A K Homology (KH) domain, the kind of fold best known for gripping single-stranded RNA or DNA, sets a mixed chemical problem for a small protein binder. The target here is a K Homology domain-containing protein from Scleractinia, the stony corals. Its site offers greasy isoleucines, a strand edge rich in polar groups, a glycine loop carrying two lysines, and a lone acidic residue to one side. A binder has to cover the grease without leaving the polar groups unsatisfied. The poses and the verdicts on binding below all come from computation, and no experiment stands behind them.

Target sequence: MEKGSDNGKKSKNGGKTRNTNDDLRRSTQEEACEFLPVAENHIGFIIGKKGSTVKQIQETSGAKISTQSEKGRIGFAIRGNERQRARAKELIHKKLVGSY

Starting binder sequence: GLRRLAKMAKRAIKEVREVGDKETENNLRFYLEVFKRALGGYNDDDDDDDDDDDDDGPPKSPLQAWARDNKDYNREMINPNIRRVRRLRRLMSQ

Structure prediction before any mutation:
């Protein structure tokens, strides 16, 4: 009744690997880390009570945000692809502008 | 209080530098800088008393206000780094 012999077709066309494209085409989508310094009086606004604000920014942007100090400047390390990092920076900026 | 948190962060930074974990060091330096700025000046000579800096007077700055209201959060952010560094030190000492 059934023709089980057709299951023998192994579509191993996954062998057409594009390994070489990984070297050149992934730079704009690759995860990177950048540091965003923030004025000390704004640190609390960005972090929020018990970290609630920065947690919301992370969830909305998809970026990972860590507190960092570099060369005596305080701020945030923002990690993610270019879109995620841009979104996180936009959200931080909007928080600061909305406070004036 | 904030002085005790600053001492915690300072001690943790010394331990982290021994294992060479620069990312953790920079994270801990964030907290140390925040506490130093919230205190309005931090003197390393003071090793013994930690309840003076929790004065309930009006905060002198937005940073001090936030730091006072979030001491437990800040402690929670520092403590896991300390535990990780101590684990790494044990592995390095074998």
């Amino acid at each position: 009744m059934e023709k089980g012999s057709d299951n023998g077709k192994k579509s191993k066309n996954g062998g057409k690997t594009r390994n070489t494209n990984d070297d050149l085409r992934r730079s704009t989508q690759e995860e990177a880390c950048e540091f965003l310094p923030v004025a000390e009086n704004h640190i609390g606004f960005i972090i929020g009570k018990k970290g609630s604000t920065v947690k919301q920014i992370q969830e909305t942007s998809g970026a990972k945000i860590s507190t960092q100090s570099e060369k005596g400047r305080i701020g945030f390390a923002i990690r993610g692809n270019e879109r995620q990092r841009a979104r996180a920076k936009e959200l931080i900026h909007k928080k600061l502008v909305g406070s004036y | 209080g904030l002085r005790r948190l600053a001492k915690m962060a300072k001690r943790a930074i010394k331990e982290v530098r021994e294992v060479g974990d620069k990312e953790t060091e920079n994270n801990l330096r964030f907290y140390l800088e925040v506490f130093k700025r919230a205190l309005g000046g931090y003197n390393d000579d003071d090793d013994d008393d930690d309840d003076d800096d929790d004065d309930d007077g009006p905060p002198k700055s937005p940073l001090q206000a936030w730091a006072r209201d979030n001491k437990d959060y800040n402690r929670e952010m520092i403590n896991p780094n300390i535990r990780r560094v101590r684990r790494l030190r044990r592995l390095m000492s074998q």

The 94-residue binder meets the target with two helices. From helix 2, Phe30 covers the target's Ile43, Ile47 and Ile74, while Asn26, Asn27 and Tyr31 bond to the strand at Thr67 and Ser69. From helix 3, Leu63, Trp66, Asn70 and Tyr73 reach Ile43, Ile47 and the glycine loop. Each mutant is compared with the baseline, the best design so far, which changes only when a mutant is predicted to bind better.

Problem: The first replacement is F30S. In the baseline, Phe30 on helix 2 lies against the target's Ile43, Ile47, Thr67, Gln68 and Ile74. Is this binder a worse binder after F30S than the baseline is?

Solution: Yes, it is predicted to bind worse. Ser30 touches only Gln68, and the modelled hydrogen bonds from Asn26 to Ser69 and from Asn27 to Thr67 vanish too. Serine is probably too small and too polar to cover the isoleucines. The baseline keeps Phe30.

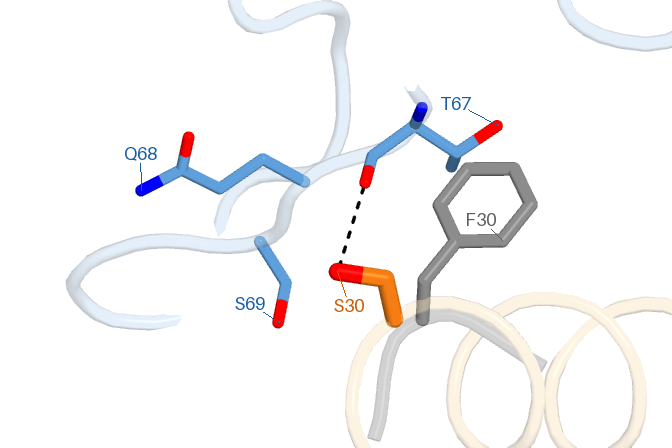
Close-up of F30S, with the old side chain in gray, the new one in orange and the target's Thr67, Gln68 and Ser69 in blue. These views use one predicted model apiece and draw its polar contacts as dashes; the text goes by what most predictions agree on, which may be fewer bonds.

Problem: Three replacements come together: R29Q on helix 2, and D45E and D51E in the binder's long acidic loop. Arg29 only grazes the target's Ser69, and neither aspartate has a steady contact. Is the R29Q, D45E, D51E mutant worse at binding the target than the baseline?

Solution: No, it is predicted to be equivalent. Gln29 now rests against Ser69, while both loop glutamates stay clear of the target. The loop replacements keep their negative charge, and the extra touch at Ser69 seems to be worth little. The baseline is unchanged.

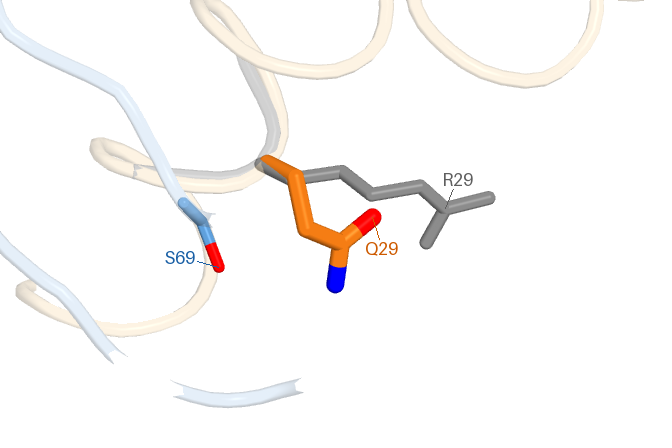
Close-up of R29Q beside the target's Ser69.

Problem: The next mutant combines K7R on helix 1 with G40P and D52E in the loop. None of the three original residues has a steady contact with the target. Does this trio confer improved recognition?

Solution: No; predicted recognition is unaffected. The new residues also stay away from the target. K7R and D52E each preserve charge, and with the interface untouched there is little reason to expect a shift. None of the three is carried forward.

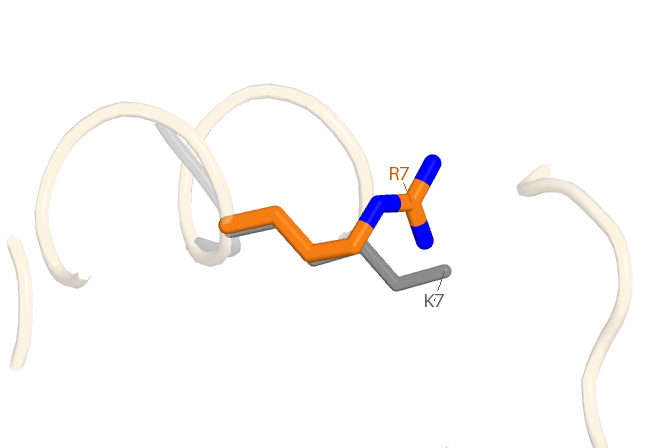
Close-up of K7R, where no target residue is close enough to be drawn.

Problem: Consider E23Y and Y31F on helix 2 together with D69P on helix 3. Glu23 lightly brushes the target's Gln68 and Arg79, Tyr31 hydrogen-bonds to Thr67, and Asp69 has no steady contact. I only have budget for variants that improve binding. Does this one qualify?

Solution: It doesn't; predicted binding goes down by a large margin. The model no longer settles on a trustworthy placement, so no new contacts can be read. Y31F removes the hydroxyl that could bond to Thr67, and D69P puts a proline, often awkward within a helix, into helix 3. Either might contribute, but the trio cannot say which. The baseline stands.

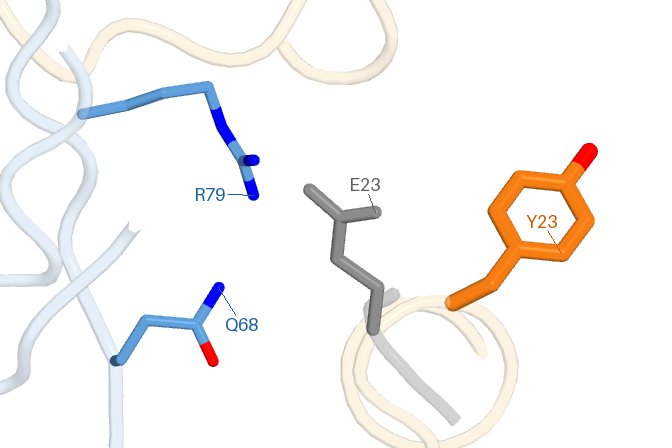
Close-up of E23Y, with the mutant laid onto the earlier design's pose and the target's Gln68 and Arg79 drawn.

Problem: L63S changes a single residue on helix 3. Leu63 lies against the target's Ile43. Should L63S be avoided?

Solution: Yes, predicted binding drops sharply. The mutant has no reliable docked arrangement, so the fate of the Ile43 contact is unknown. Because this replacement stands alone, the loss belongs to it. The likely reason is that serine is small and polar, a poor partner for an isoleucine. Leu63 stays.

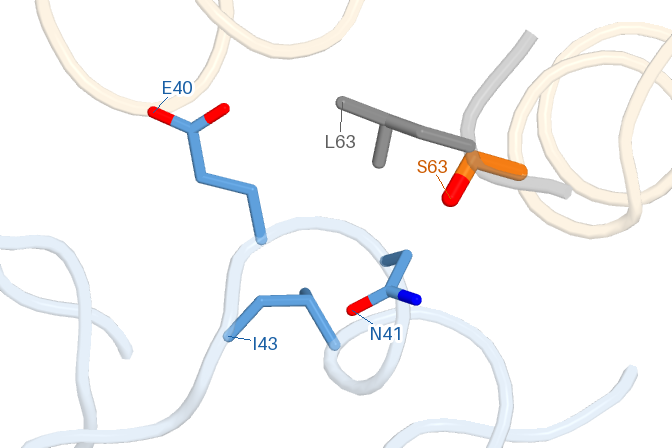
Close-up of L63S, with the target's Glu40, Asn41 and Ile43 drawn.

Problem: Further along helix 3, Tyr73 lies across the target's Ile47, Lys50 and Gly51. The replacement is Y73N. My supervisor asked me to check this, so I would be grateful for your help: is the Y73N mutant a better binder than the baseline?

Solution: No, it is predicted to be a far poorer binder. Its placement on the target is too uncertain for contacts to be listed. Asparagine is shorter, more polar and not aromatic, so it probably cannot replace the broad surface that tyrosine offers to Ile47 and the glycine loop. The baseline keeps Tyr73.

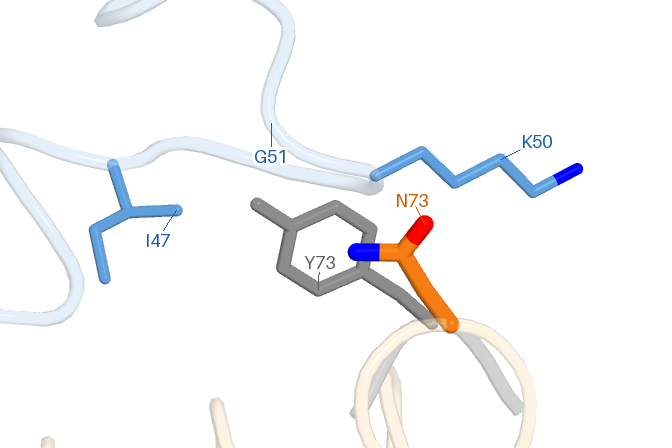
Close-up of Y73N, with the target's Ile47, Lys50 and Gly51 drawn.

Problem: Arg37, on helix 2, forms a salt bridge with the target's Glu40, lies against it, and hydrogen-bonds to the backbone of Gly72. The replacement is R37K. Is this binder a worse binder after R37K than the baseline is?

Solution: No, it is predicted to bind about the same. Lys37 keeps the salt bridge with Glu40 and gains contact with Ile74, but the bond to Gly72 is gone. That bond is apparently not essential. With no gain, arginine remains in the baseline.

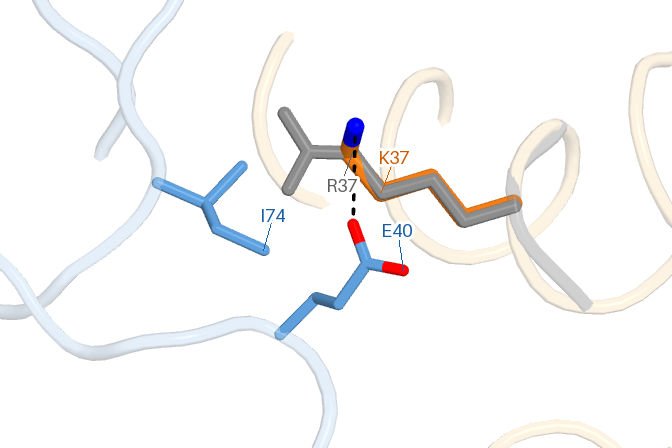
Close-up of R37K, with the target's Glu40 and Ile74 drawn.

Problem: Three helix 2 replacements arrive at once: N27D, F30Y and E33Q. Asn27 hydrogen-bonds to both the side chain and the backbone of the target's Thr67, Phe30 covers the isoleucine patch, and Glu33 lies against Ile74. Is this mutant worse at binding the target than the baseline?

Solution: Yes, it is predicted to be much worse, and its pose cannot be trusted. N27D puts a negative charge where a neutral amide was, and F30Y brings a polar hydroxyl to a greasy patch. Either could plausibly hurt, but the three replacements were not separated. None is kept.

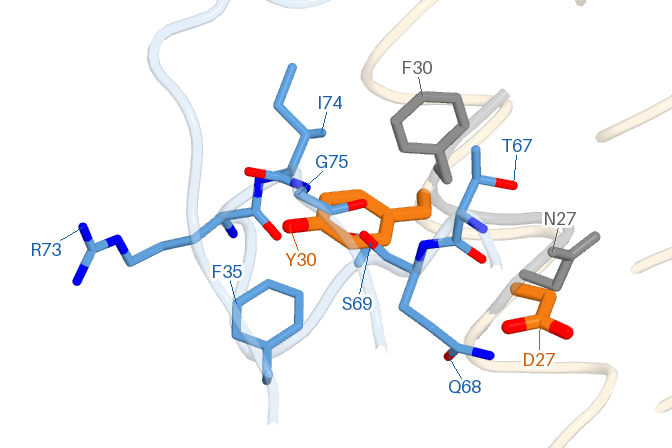
Close-up of F30Y and N27D, with the mutant laid onto the earlier design's pose and target residues including Thr67, Gln68, Ser69 and Ile74 drawn.

Problem: Y31L tests Tyr31 by itself. Its recorded contact is a hydrogen bond to the target's Thr67. Does Y31L confer improved recognition of the target?

Solution: No, predicted recognition worsens greatly, and no dependable pose emerges. Leucine is greasy but has no group that can hydrogen-bond to Thr67, which is the likeliest reason. The earlier mutant containing Y31F also lost the hydroxyl and also fell far, though it had company. Tyr31 stays in the baseline.

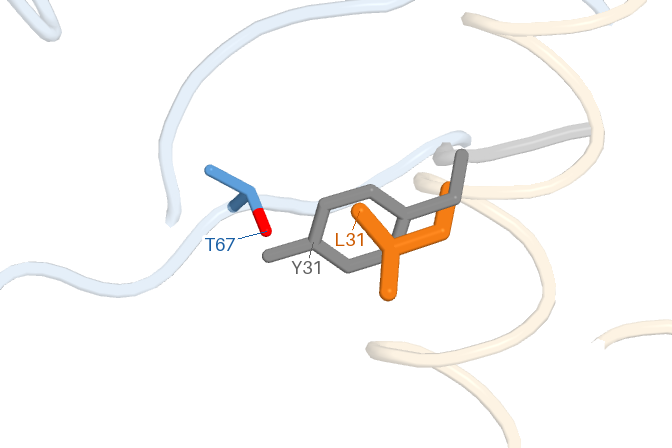
Close-up of Y31L, with the target's Thr67 drawn.

Problem: P80R lies on helix 3, at a position where the proline has no steady contact with the target. I only have budget for variants that improve binding. Does P80R qualify?

Solution: It qualifies; predicted binding goes up. Arg80 does not touch the target either, so direct contacts do not explain the gain. One possibility is that arginine suits a helix better than proline, which tends to disrupt one, and so steadies the binder itself. P80R is carried forward into the new baseline.

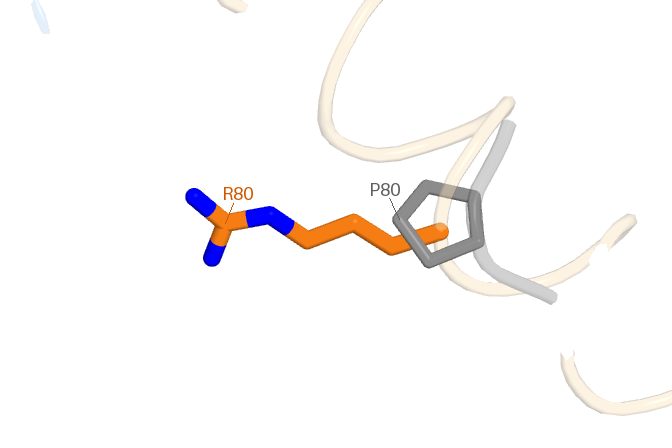
Close-up of P80R, where no target residue is close enough to be drawn.

Problem: On top of P80R come D49E and D55E in the acidic loop and V85I on helix 3. None of the three original residues has a steady contact with the target. Should this combination be avoided?

Solution: No, it is predicted to boost binding. The new residues make no steady contacts of their own, so the interface gives no clear reason. The replacements are mild, keeping charge in the loop and grease on the helix, and the credit cannot be divided among them. All three join P80R in the baseline.

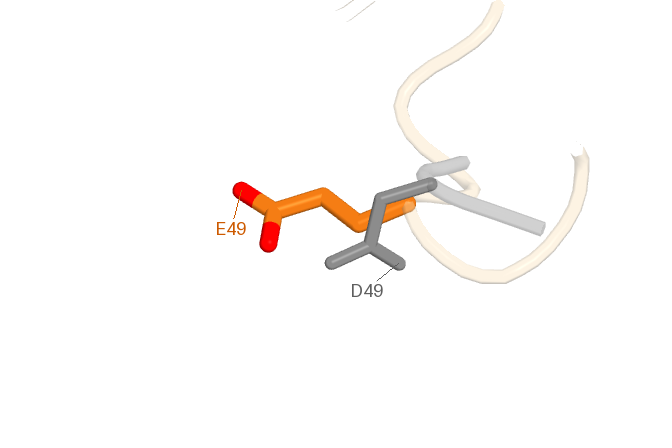
Close-up of D49E, where no target residue is close enough to be drawn.

Problem: E49D reverses one of the replacements just adopted. Glu49 has no steady contact with the target. My supervisor asked me to check this, so I would be grateful for your help: is the E49D mutant a better binder than the baseline?

Solution: No, they are predicted to be on par. Asp49 also stays clear of the target, although a salt bridge between the binder's Glu23 and the target's Arg79 disappears from the model. At this loop position the choice between two acidic residues seems to matter little. Glu49 remains in the baseline.

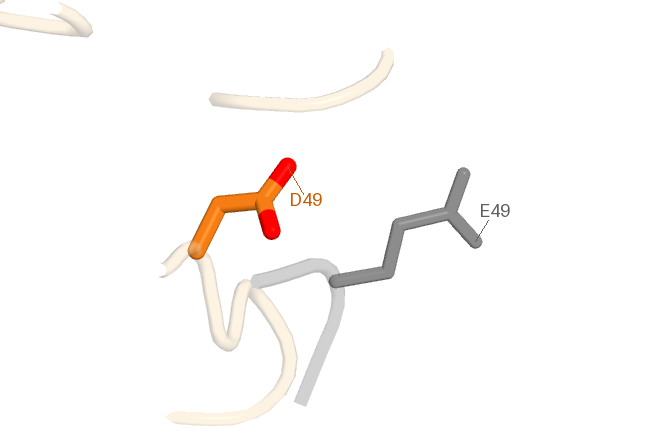
Close-up of E49D, where no target residue is close enough to be drawn.

Problem: This mutant carries N26K, F30L and Y73M. Asn26 forms a backbone-to-backbone hydrogen bond with the target's Ser69, Phe30 covers Ile43, Ile47 and Ile74, and Tyr73 lies against Ile47, Lys50 and Gly51. Is this binder a worse binder after the three replacements than the baseline is?

Solution: Yes, it is predicted to bind far worse, with no trustworthy pose from which to read contacts. Leucine and methionine are greasy but lack an aromatic ring, which may leave the patch poorly covered. How the damage divides among the three is unresolved. The baseline is unchanged.

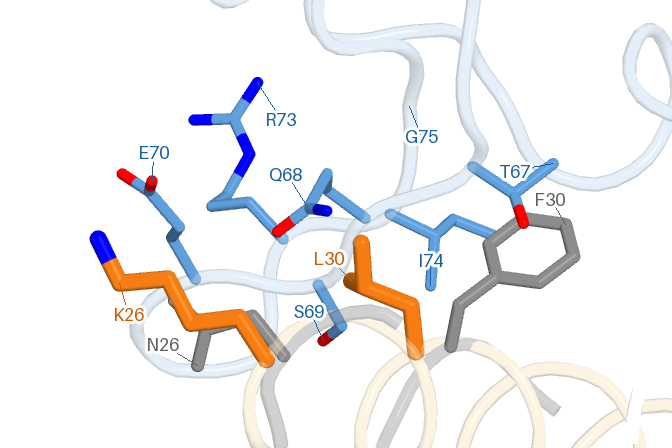
Close-up of F30L and N26K, with the mutant laid onto the earlier design's pose and target residues including Thr67, Gln68, Ser69 and Ile74 drawn.

Problem: Asn70, on helix 3, uses its side chain to hydrogen-bond to the backbone of the target's Lys50. The replacement is N70Y. Is the N70Y mutant worse at binding the target than the baseline?

Solution: Yes, it is predicted to be far worse. Tyr70 lies against Lys49 instead, and the bond to Lys50 is lost. Contacts also disappear elsewhere: Phe30 with Ile47, Arg37 with Glu40, and Pro62 with Asn41. Tyrosine is much larger than asparagine, so it may be displacing the binder. Asn70 stays.

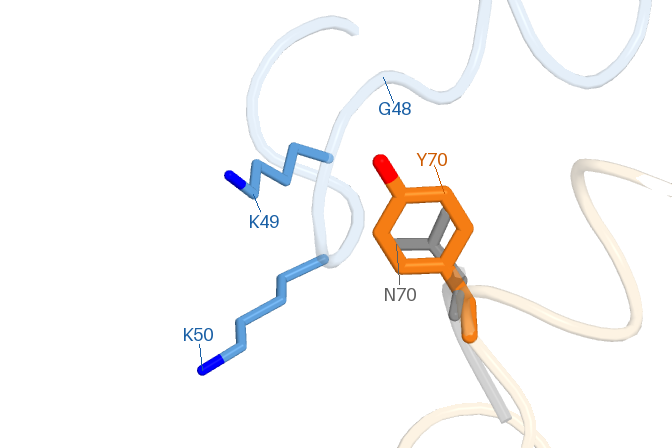
Close-up of N70Y, with the target's Gly48, Lys49 and Lys50 drawn.

Problem: Y73M now appears alone. Tyr73 lies against the target's Ile47, Lys50 and Gly51. Does Y73M confer improved recognition of the target?

Solution: No, predicted recognition worsens, though less drastically than in the trio that included it. Met73 keeps its contact with Lys50 but loses Ile47 and Gly51. Methionine is greasy but has no flat ring, and probably covers this area less fully. Tyr73 remains in the baseline.

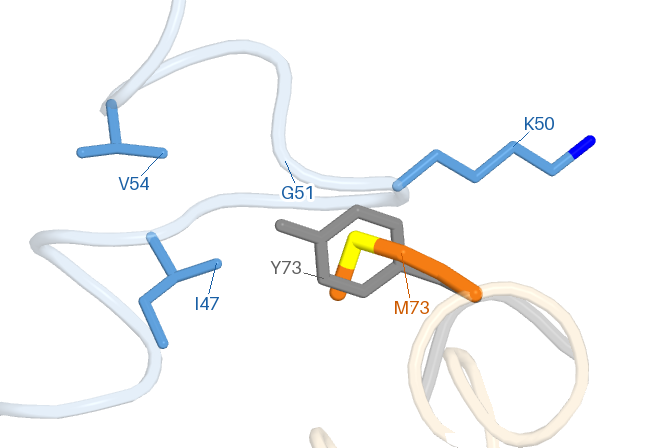
Close-up of Y73M, with the target's Ile47, Lys50, Gly51 and Val54 drawn.

Problem: N27Q, F30I and E33W alter three neighbours on helix 2. Asn27 bonds to the target's Thr67, Phe30 covers the isoleucines, and Glu33 lies against Ile74. I only have budget for variants that improve binding. Does this mutant qualify?

Solution: It doesn't; predicted binding goes down by a large margin, and the model offers no dependable pose. The trio changes side-chain size at all three positions, with a longer amide, a smaller greasy group and a bulky ring, so a poorer fit is plausible. No single culprit can be named. The baseline holds.

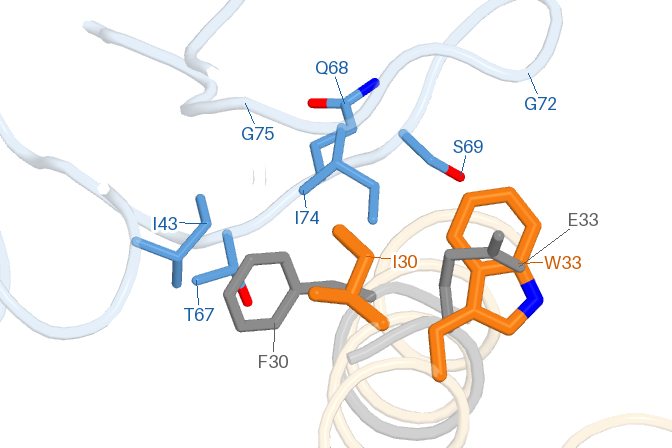
Close-up of F30I and E33W, with target residues including Ile43, Thr67, Gln68 and Ile74 drawn.

Problem: R37I removes the charge at position 37. In the current baseline, Arg37 lies against the target's Glu40 and Ile74, forms a salt bridge with Glu40, and hydrogen-bonds to the backbone of Gly72. Should R37I be avoided?

Solution: Not necessarily; it is predicted to be neutral. Ile37 still touches Glu40, but the salt bridge, the Gly72 bond and the Ile74 contact are gone. Together with the neutral R37K, this suggests that the polar contacts here add little to predicted binding. Arg37 stays because isoleucine brings no gain.

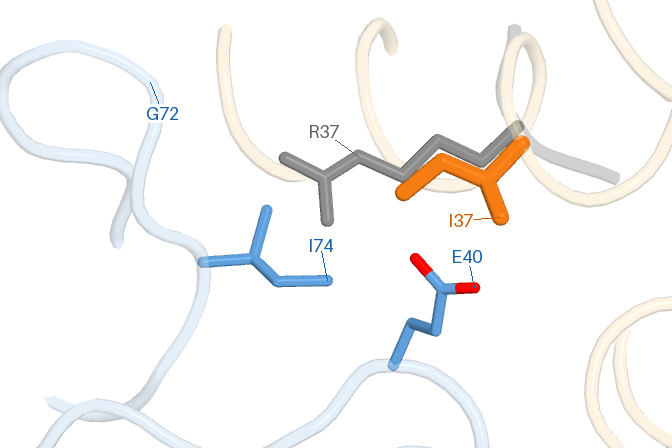
Close-up of R37I, with the target's Glu40, Gly72 and Ile74 drawn.

Problem: The replacements N26L, N27H and L63T come together. Asn26 bonds backbone to backbone with the target's Ser69, Asn27 hydrogen-bonds to the side chain and backbone of Thr67, and Leu63 lies against Ile43. My supervisor asked me to check this, so I would be grateful for your help: is this mutant a better binder than the baseline?

Solution: No, it is predicted to be a far poorer binder. Leu26 keeps the Ser69 bond and adds contacts with Gln68 and Glu70. His27 keeps only its side-chain bond to Thr67, now lying against it as well. Thr63 swaps the Ile43 contact for a hydrogen bond to the backbone of Glu40. Losing grease at position 63 is a plausible cause, given the fall with L63S, but the trio does not isolate it. The baseline is unchanged.

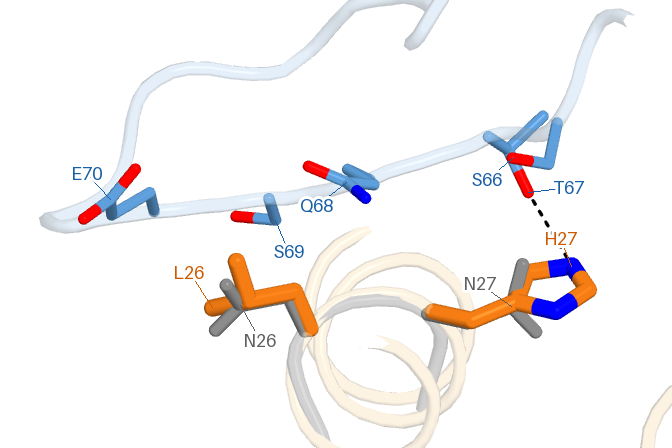
Close-up of N26L and N27H, with the target's Ser66, Thr67, Gln68, Ser69 and Glu70 drawn.

The best design is therefore the starting binder with P80R, D49E, D55E and V85I. It is predicted to bind far better than the start, although none of the four replaced residues has a steady contact with the target.

Final binder sequence: GLRRLAKMAKRAIKEVREVGDKETENNLRFYLEVFKRALGGYNDDDDDEDDDDDEDGPPKSPLQAWARDNKDYNREMINRNIRRIRRLRRLMSQ

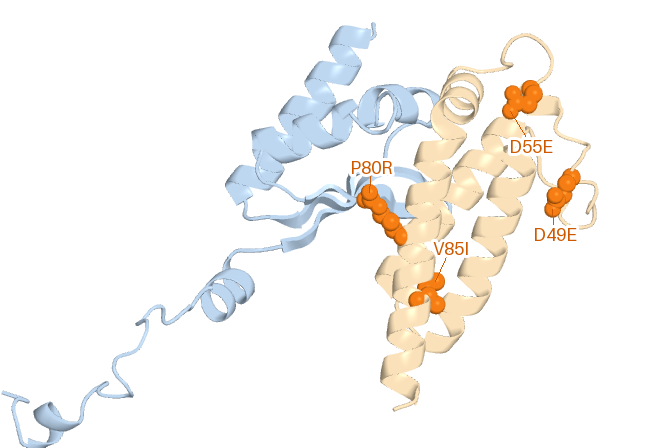
The whole final complex, with the target in pale blue, the binder in pale orange and the side chains that differ from the start as orange spheres.

What does this target want from a binder? The predictions favor a greasy, largely aromatic core. Position 30 calls for phenylalanine over Ile43, Ile47 and Ile74: serine alone does worse, while tyrosine, leucine and isoleucine appear only in mutants that fall far with other changes aboard. Position 63 calls for a greasy side chain such as leucine against Ile43; serine alone is costly, and threonine falls in company. Position 73 calls for tyrosine across Ile47 and the glycine loop, with methionine a poorer substitute and asparagine poorer still.

Around that core, the predictions favor well-placed polar groups. Tyr31 should keep the hydroxyl that can bond to Thr67, and Asn70 should stay compact enough to reach the backbone of Lys50. Asn27 also looks worth keeping for its bonds to Thr67, but its replacements were never tested alone, and the same doubt covers positions 26 and 33. Pro62 and Trp66 touch the target but were never replaced, so their importance is open. Position 37 is forgiving: arginine, lysine and isoleucine are predicted to do about equally well.

The things to avoid are small polar residues facing the isoleucines, and a bulky ring at position 70. Away from the interface, replacing Pro80 in helix 3 is favored, while acidic swaps in the loop look mostly neutral. The gain from D49E, D55E and V85I belongs to the set, and its cause remains unexplained.